Edits to a minibinder against 4-oxalocrotonate tautomerase

The target is 4-oxalocrotonate tautomerase: MPLVAIDVSNKISKKMEVSLMKSVYVIIKEVFSLSDQDISIRLTVHETHRFSINIQEDVQNSLDTIISIDCFPGRSIETKKLLFNKIFTSLELLGIPRNTIKIVLREISKDDWGL

The starting minibinder is: HLTPEEKLQNAMNDYEELFEEEVERVAKETGKSFSEAMEEIAGSPDSLTNIAAKRLGEDEKKVRDEFYKDQGKKSGPVPLPKVIKFIKKKFREQ

This is the structural model for those sequences.
């Protein structure tokens, strides 16, 4: 039952926002083998002066993207790295440079989910 | 009333959808997982430019030849960011 938060720069168009959300959904579903479960995704758009992957870089031309994934524990390191690499590849295909992307996964005990 | 940048982003969205379709086709055909097929196709400038040719409605060989001419070589591996840069250029020209 992953919860996904995506934070993007307002340099990313509304249509690309939808494609980004869809791509992240499909990749998590495939890699985590979630055939019948919903993944919840929210996306937040930030003005460029308020959002930076690296504050010492010129943010005017940045397609900064942060992806935070809350999930159940128990997946292997190999599965997690596969997930990250697939997301990076998919976003690169959309034209978002790898060095403007941060992905974090947080394993949350099943007892800490309000299900 | 789409801006040129909005048109480019729409083309890149279309491209990504075609890329995923190709990954699914190859995965089914070869028995590989989605992730294995994705890595193969993303690592192949020929495959990536063939997908772009489909979006452009152009001949695959023509687009591939233009890509390698742009790279100053006849064939071989090219990092994904460089292939994407070329594809963006082609979509802007359309």
């Amino acid at each position: 039952m992953p919860l996904v938060a995506i934070d993007v720069s307002n340099k990313i168009s509304k249509k690309m926002e939808v494609s980004l959300m869809k791509s992240v959904y499909v990749i998590i579903k495939e890699v985590f083998s979630l055939s019948d479960q919903d993944i919840s995704i929210r996306l937040t758009v930030h003005e460029t002066h308020r959002f930076s992957i690296n504050i010492q870089e010129d943010v005017q031309n940045s397609l900064d993207t942060i992806i935070s994934i809350d999930c159940f524990p128990g997946r292997s390191i190999e599965t997690k790295k596969l997930l990250f690499n697939k997301i990076f590849t998919s976003l690169e295909l959309l034209g978002i440079p790898r060095n403007t992307i941060k992905i974090v996964l947080r394993e949350i005990s099943k007892d800490d989910w309000g299900l | 009333h789409l801006t040129p940048e909005e048109k480019l982003q729409n083309a890149m969205n279309d491209y990504e959808e075609l890329f995923e379709e190709e990954v699914e086709r190859v995965a089914k055909e070869t028995g590989k997982s989605f992730s294995e097929a994705m890595e193969e196709i993303a690592g192949s400038p020929d495959s990536l430019t063939n997908i772009a040719a489909k979006r452009l409605g152009e001949d695959e060989k023509k687009v591939r030849d233009e890509f390698y001419k742009d790279q100053g070589k006849k064939s071989g591996p090219v990092p994904l960011p460089k292939v994407i840069k070329f594809i963006k250029k082609k979509f802007r020209e359309q």

All structures and binding changes here are computed predictions of each variant's interface, not measurements.

What happens when Q9L puts leucine in place of a glutamine in the binder's first helix, in a design with no reliably placed contacts? The predicted effect is negative. The variant has no settled position on the target either, so no contact explains the result, and the start remains the running best.

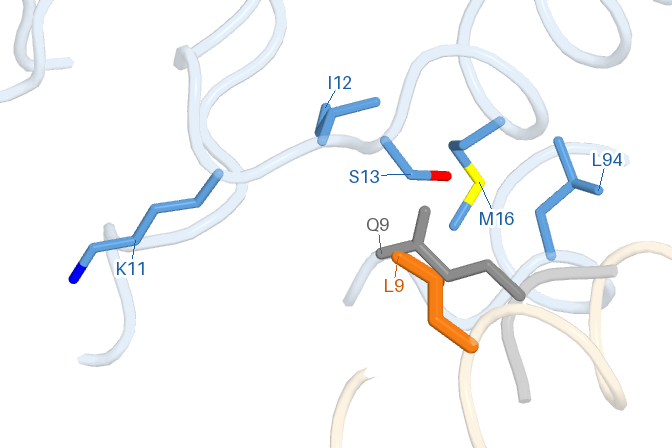
Q9L near target K11, S13 and M16, with the old side chain gray, the new one orange and target residues blue. Only one of the repeated predictions is pictured each time, with dashes for its possible hydrogen bonds; the text follows the consensus of the predictions, so the two can differ.

How does the same unplaced binder respond when E20V in helix 1 and S35A in helix 2 remove a charge and a hydroxyl? The pair is predicted to be deleterious. Its placement is still uncertain, which leaves the cause open.

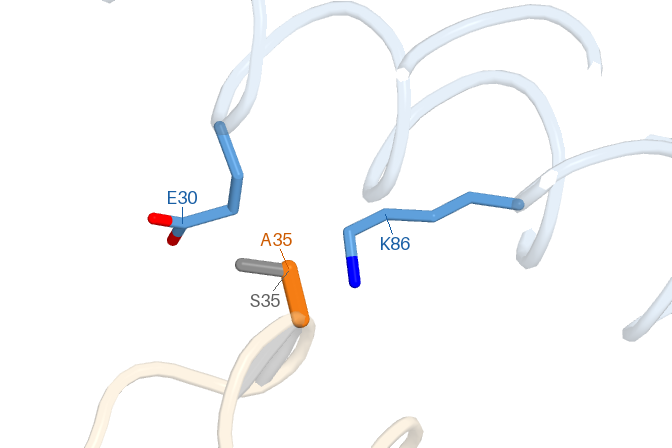
S35A near target E30 and K86, with the old binder overlaid on the new placement.

And E16Y, which trades a helix 1 glutamate with no assignable partner for tyrosine? It is predicted to stabilize the complex greatly and becomes the running best. The binder now docks in a defined way, with Y16 against target S23, L93 and L94 and hydrogen bonded to target S90. The ring probably covers the leucines as a charged group cannot, while the hydroxyl suits the neighboring serine.

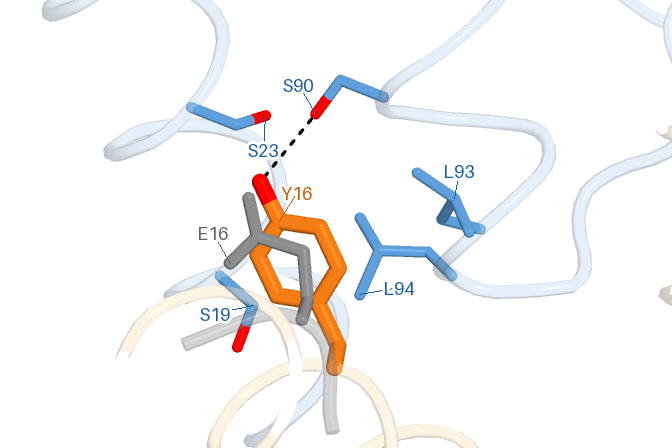
E16Y among target S19, S23, S90, L93 and L94.

Binder Q9 now touches target M16 and hydrogen bonds to target S13 and the backbone of K11 and S13. What if Q9E is combined with Y16F at that serine and leucine patch? The predicted effect is strongly negative. E9 keeps its bonds to target S13 but loses K11 and M16, while F16 keeps the leucines but loses the S90 bond. Both edits remove hydrogen bond donors, and either could be responsible.

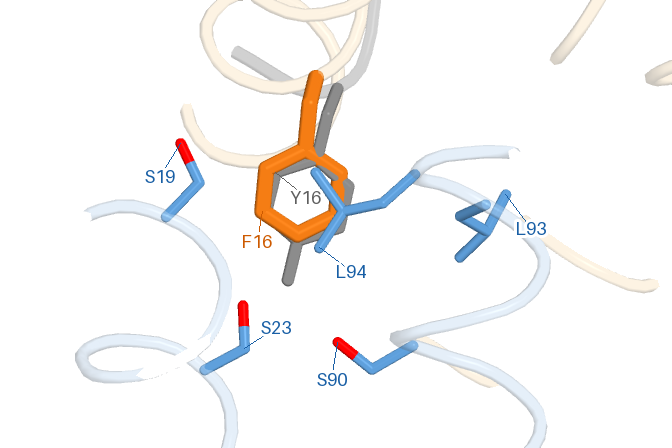
Y16F among target S19, S23, S90, L93 and L94.

In helix 5, binder L80 rests on target T89, E92 and L93, and binder K88 bonds to the backbone of target G95. What do L80W and K88S do? They are predicted to destabilize the complex severely. The tryptophan loses T89, and the serine, probably too short, holds no lasting contact. Binder Q9 also loses its backbone bonds, and a new salt bridge from binder E24 to target K22 does not appear to compensate.

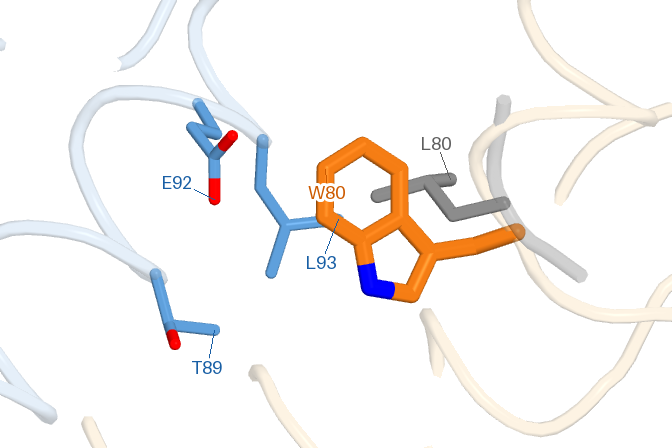
L80W beside target T89, E92 and L93, with the old binder overlaid on the new placement.

Binder F34, in helix 2, touches target V26 and makes a backbone hydrogen bond with target E30. What comes of F34Y together with L80P, at the leucine just described? The round is predicted to be highly deleterious, and the binder loses its defined placement. Proline may distort helix 5, though the edits are not separated here.

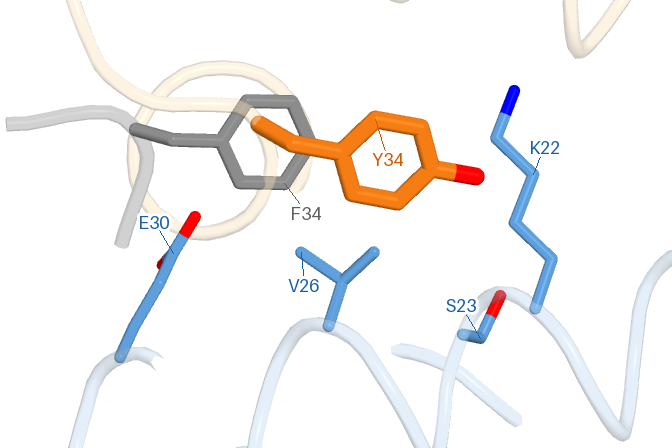
F34Y near target K22, S23, V26 and E30.

Binder N13 touches target K15 and hydrogen bonds to target S19. What if N13F enlarges it while L80S shrinks the leucine lying on target L93? The predicted effect is strongly negative, with no dependable docking. Crowding at helix 1 and lost nonpolar contact at helix 5 are both plausible causes.

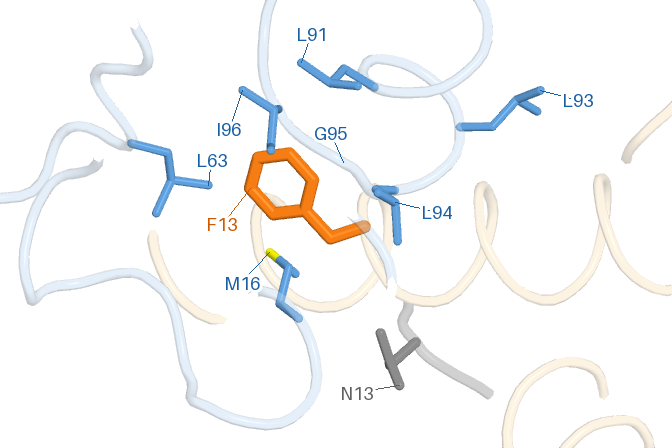
N13F, with the variant overlaid on the earlier placement and target M16, L63, L93 and L94 among the residues drawn.

Suppose N13A instead shortens that asparagine, removing the group bonded to target S19, while E6Q neutralizes a helix 1 glutamate with no regular partner. What follows? The pair is predicted to be highly beneficial and joins E16Y in the running best. Q6 touches target S13 and bonds to the K11 backbone, A13 still meets target K15, and binder N10 gains a bond to target S13. Helix 1 may sit better against this loop, but neither edit can be credited alone.

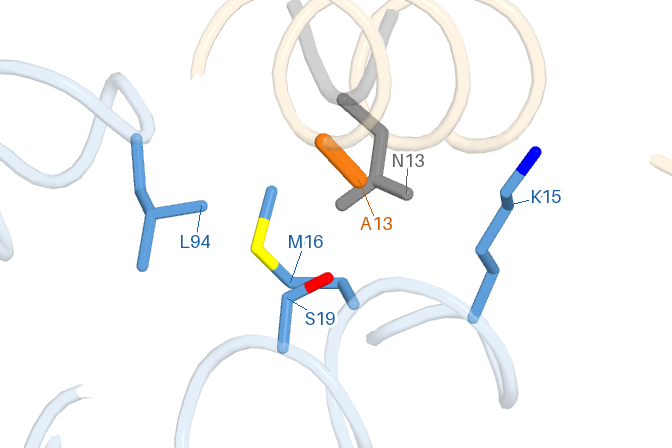
N13A near target K15, M16, S19 and L94.

Binder Q9 still bonds to the target's S13 backbone and touches M16, while binder M38 in helix 2 lies on target T89 and S90. How do Q9I and M38I fare? They are predicted to destabilize the complex greatly, and no clear arrangement remains. Isoleucine offers neither glutamine's hydrogen bonding nor methionine's flexible reach, and either loss might matter.

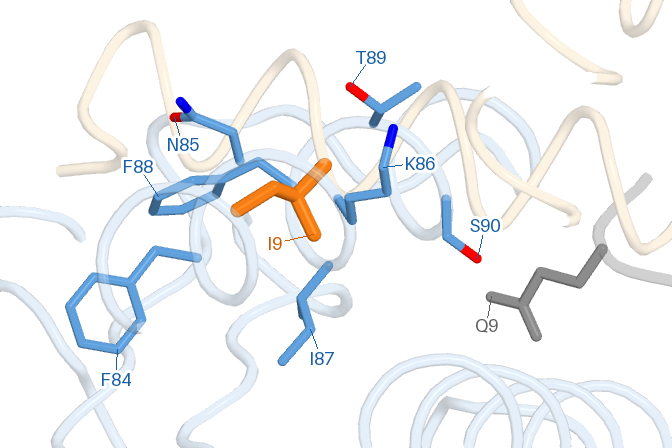
Q9I, with the variant overlaid on the earlier placement and target F84 through S90 drawn.

What about F34Y with I84L, where the phenylalanine now touches target E30 and the helix 5 isoleucine touches target L93? The predicted effect is negative. Y34 moves to target V26, L84 meets target E92 and L93, and binder L80 loses its contact with L93. That rearrangement in helix 5 may contribute.

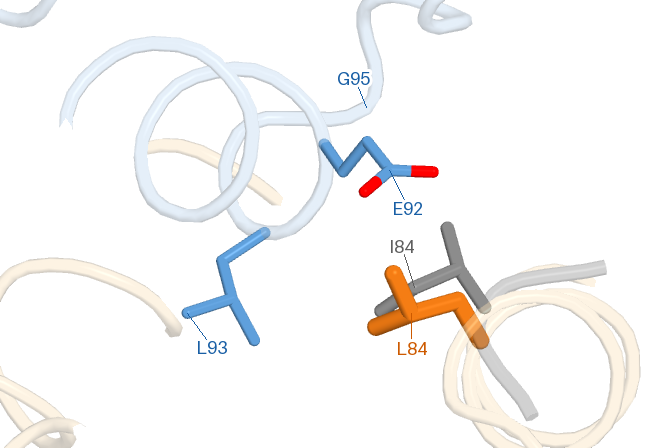
I84L beside target E92, L93 and G95.

Does it matter if F34H alone puts a smaller, more polar ring against target E30? The edit is predicted to be neutral and is not kept. H34 retains that contact, and binder S35 gains a hydrogen bond to E30, but links from binder S35 and E39 to target K86 are lost. These changes may cancel.

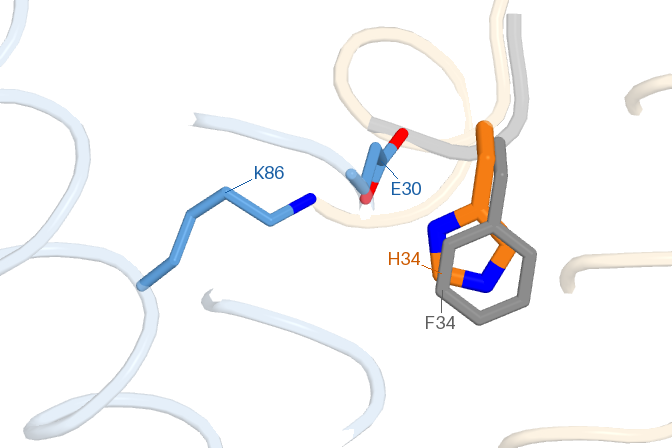
F34H near target E30 and K86.

What does L80I do on its own, moving the branch point of a side chain that touches target E92 and L93? The prediction is essentially unchanged, so leucine stays. I80 keeps target L93, which binder L48 now also reaches. A similarly sized nonpolar group seems sufficient.

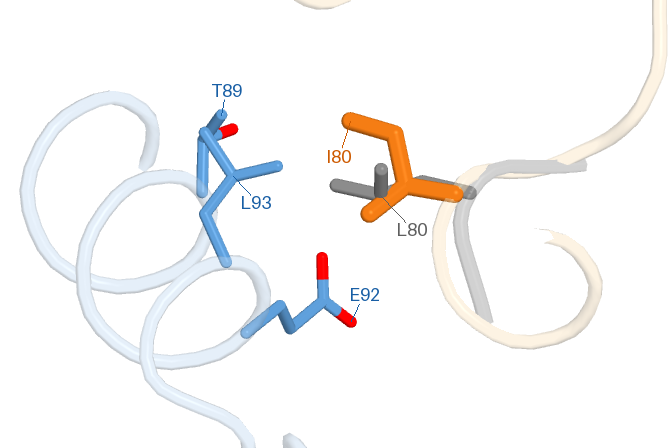
L80I beside target T89, E92 and L93.

And if I84A trims away most of another side chain touching target L93? The predicted effect is neutral, and the running best stands. A84 meets target E92, while binder L48 reaches target L93 and binder L80 gains target T89. Other residues apparently make up for the missing bulk.

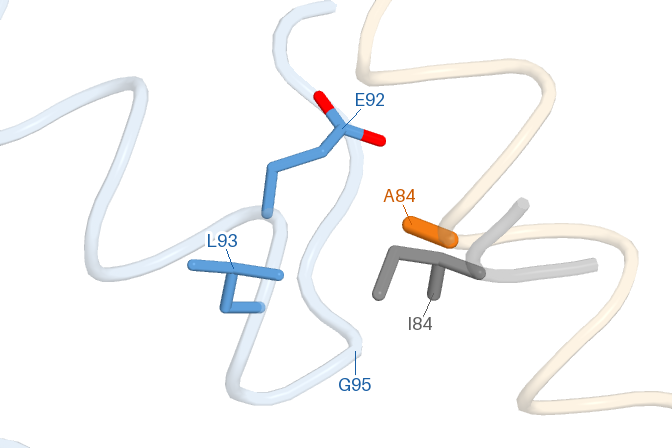
I84A beside target E92, L93 and G95.

Binder E20 only grazes target K22, and binder F34 lies against target E30. What happens with E20Y and F34Y? The pair is predicted to be neutral and is not carried forward. Y20 covers target K22 and V26, Y34 covers target V26 and E30, and binder E17 forms a salt bridge with K22. However, binder Y16 loses packing against target S90 and L93, which may offset the gains.

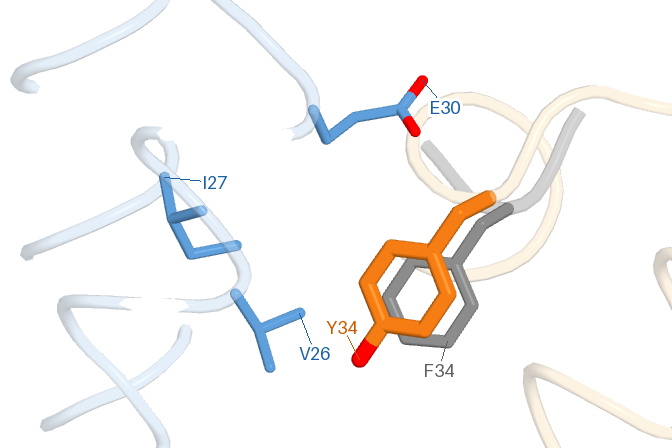
F34Y beside target V26, I27 and E30.

Binder Y15 just brushes target L93, and binder E39 in helix 2 forms a salt bridge with target K86. What do Y15F and E39D bring? They are predicted to stabilize the complex, and both enter the running best. Their own contacts hardly change, but binder S35, M38 and L48 gain packing with target E30, I27 and L93, respectively. The smaller side chains may allow a closer fit, though their separate shares are unknown.

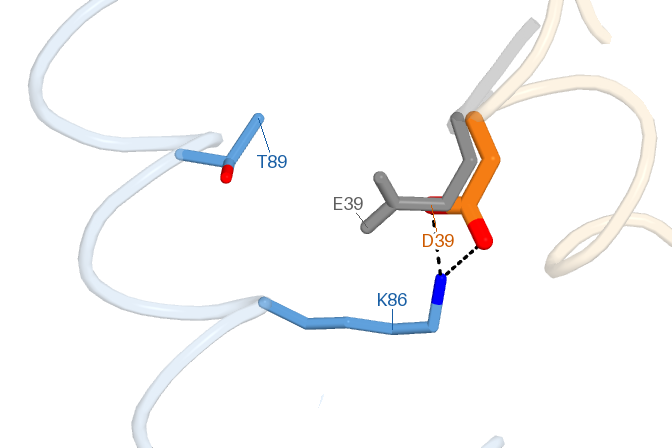
E39D near target K86 and T89.

Binder S35 touches target E30 and hydrogen bonds with both E30 and K86. How does S35D fare between those opposite charges? It is predicted to be highly deleterious, leaving the binder without a reliable placement. Repulsion from the glutamate may outweigh attraction to the lysine.

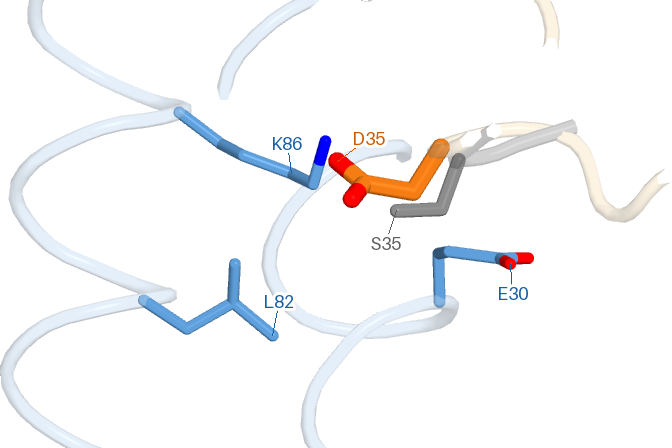
S35D near target E30, L82 and K86, with the variant overlaid on the earlier placement.

Binder N10 bonds to target S13 and touches K15, while binder L48 in helix 3 leans on target L93. What follows from N10R and L48A? The predicted effect is strongly negative. Neither new residue keeps a partner, the binder shifts, and its Q6 and Q9 lose contacts with the target loop. Arginine may be unwelcome near the lysine, and alanine is probably too short to reach the leucine.

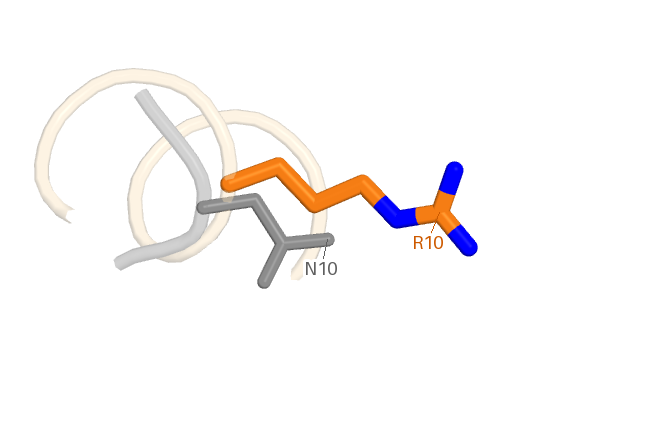
N10R, with the old binder overlaid on the new placement and no target residue near enough to draw.

What if S35F replaces the serine between target E30 and K86, while L80S replaces the leucine on target T89, E92 and L93? The pair is predicted to destabilize the complex. F35 touches target I27, E30, V31 and K86 but lacks the serine's hydrogen bonds, S80 falls out of contact, and binder M38 loses target T89. The added packing seems not to repay these losses.

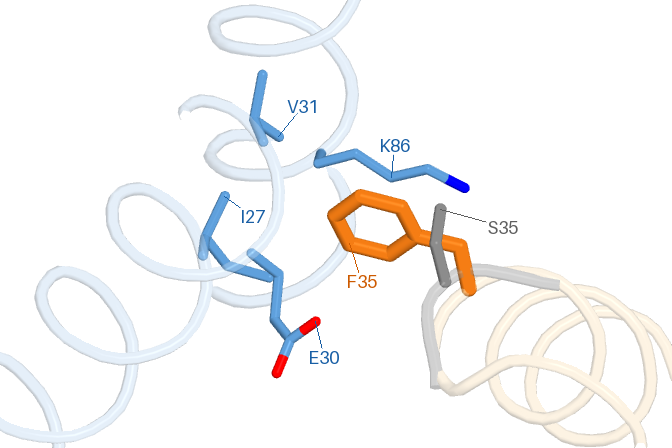
S35F among target I27, E30, V31 and K86.

The best design overall carries E6Q, N13A, Y15F, E16Y and E39D, and is predicted to form a far more stable complex than the start: HLTPEQKLQNAMADFYELFEEEVERVAKETGKSFSEAMDEIAGSPDSLTNIAAKRLGEDEKKVRDEFYKDQGKKSGPVPLPKVIKFIKKKFREQ

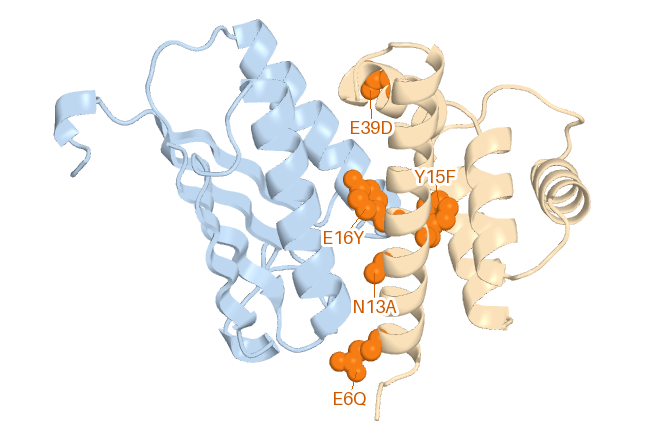
The final complex, with the target pale blue, the binder pale orange and side chains that differ from the start as orange spheres.

So what does this target want from a binder? The predictions most clearly favor tyrosine at binder position 16, covering target L93 and L94 and bonding to S90. Nonpolar binder residues M12, F19, L48 and L80 surround the same leucines. Isoleucine is tolerated at binder position 80, as are alanine at 84 and histidine at 34.

Along the target's K11 to K15 stretch, the favored design has neutral amides at binder positions 6, 9 and 10, alanine at 13 and an aspartate at 14 paired with K15. Elsewhere it has serine at 35 between target E30 and K86, methionine at 38, an acid at 39 facing K86, and lysine at 88 reaching the target's G95 backbone.

Although much of the evidence comes from paired edits, the predictions argue against glutamate at binder position 16, aspartate at 35, giving up the amides at 9 and 10, and serine, proline or tryptophan at 80.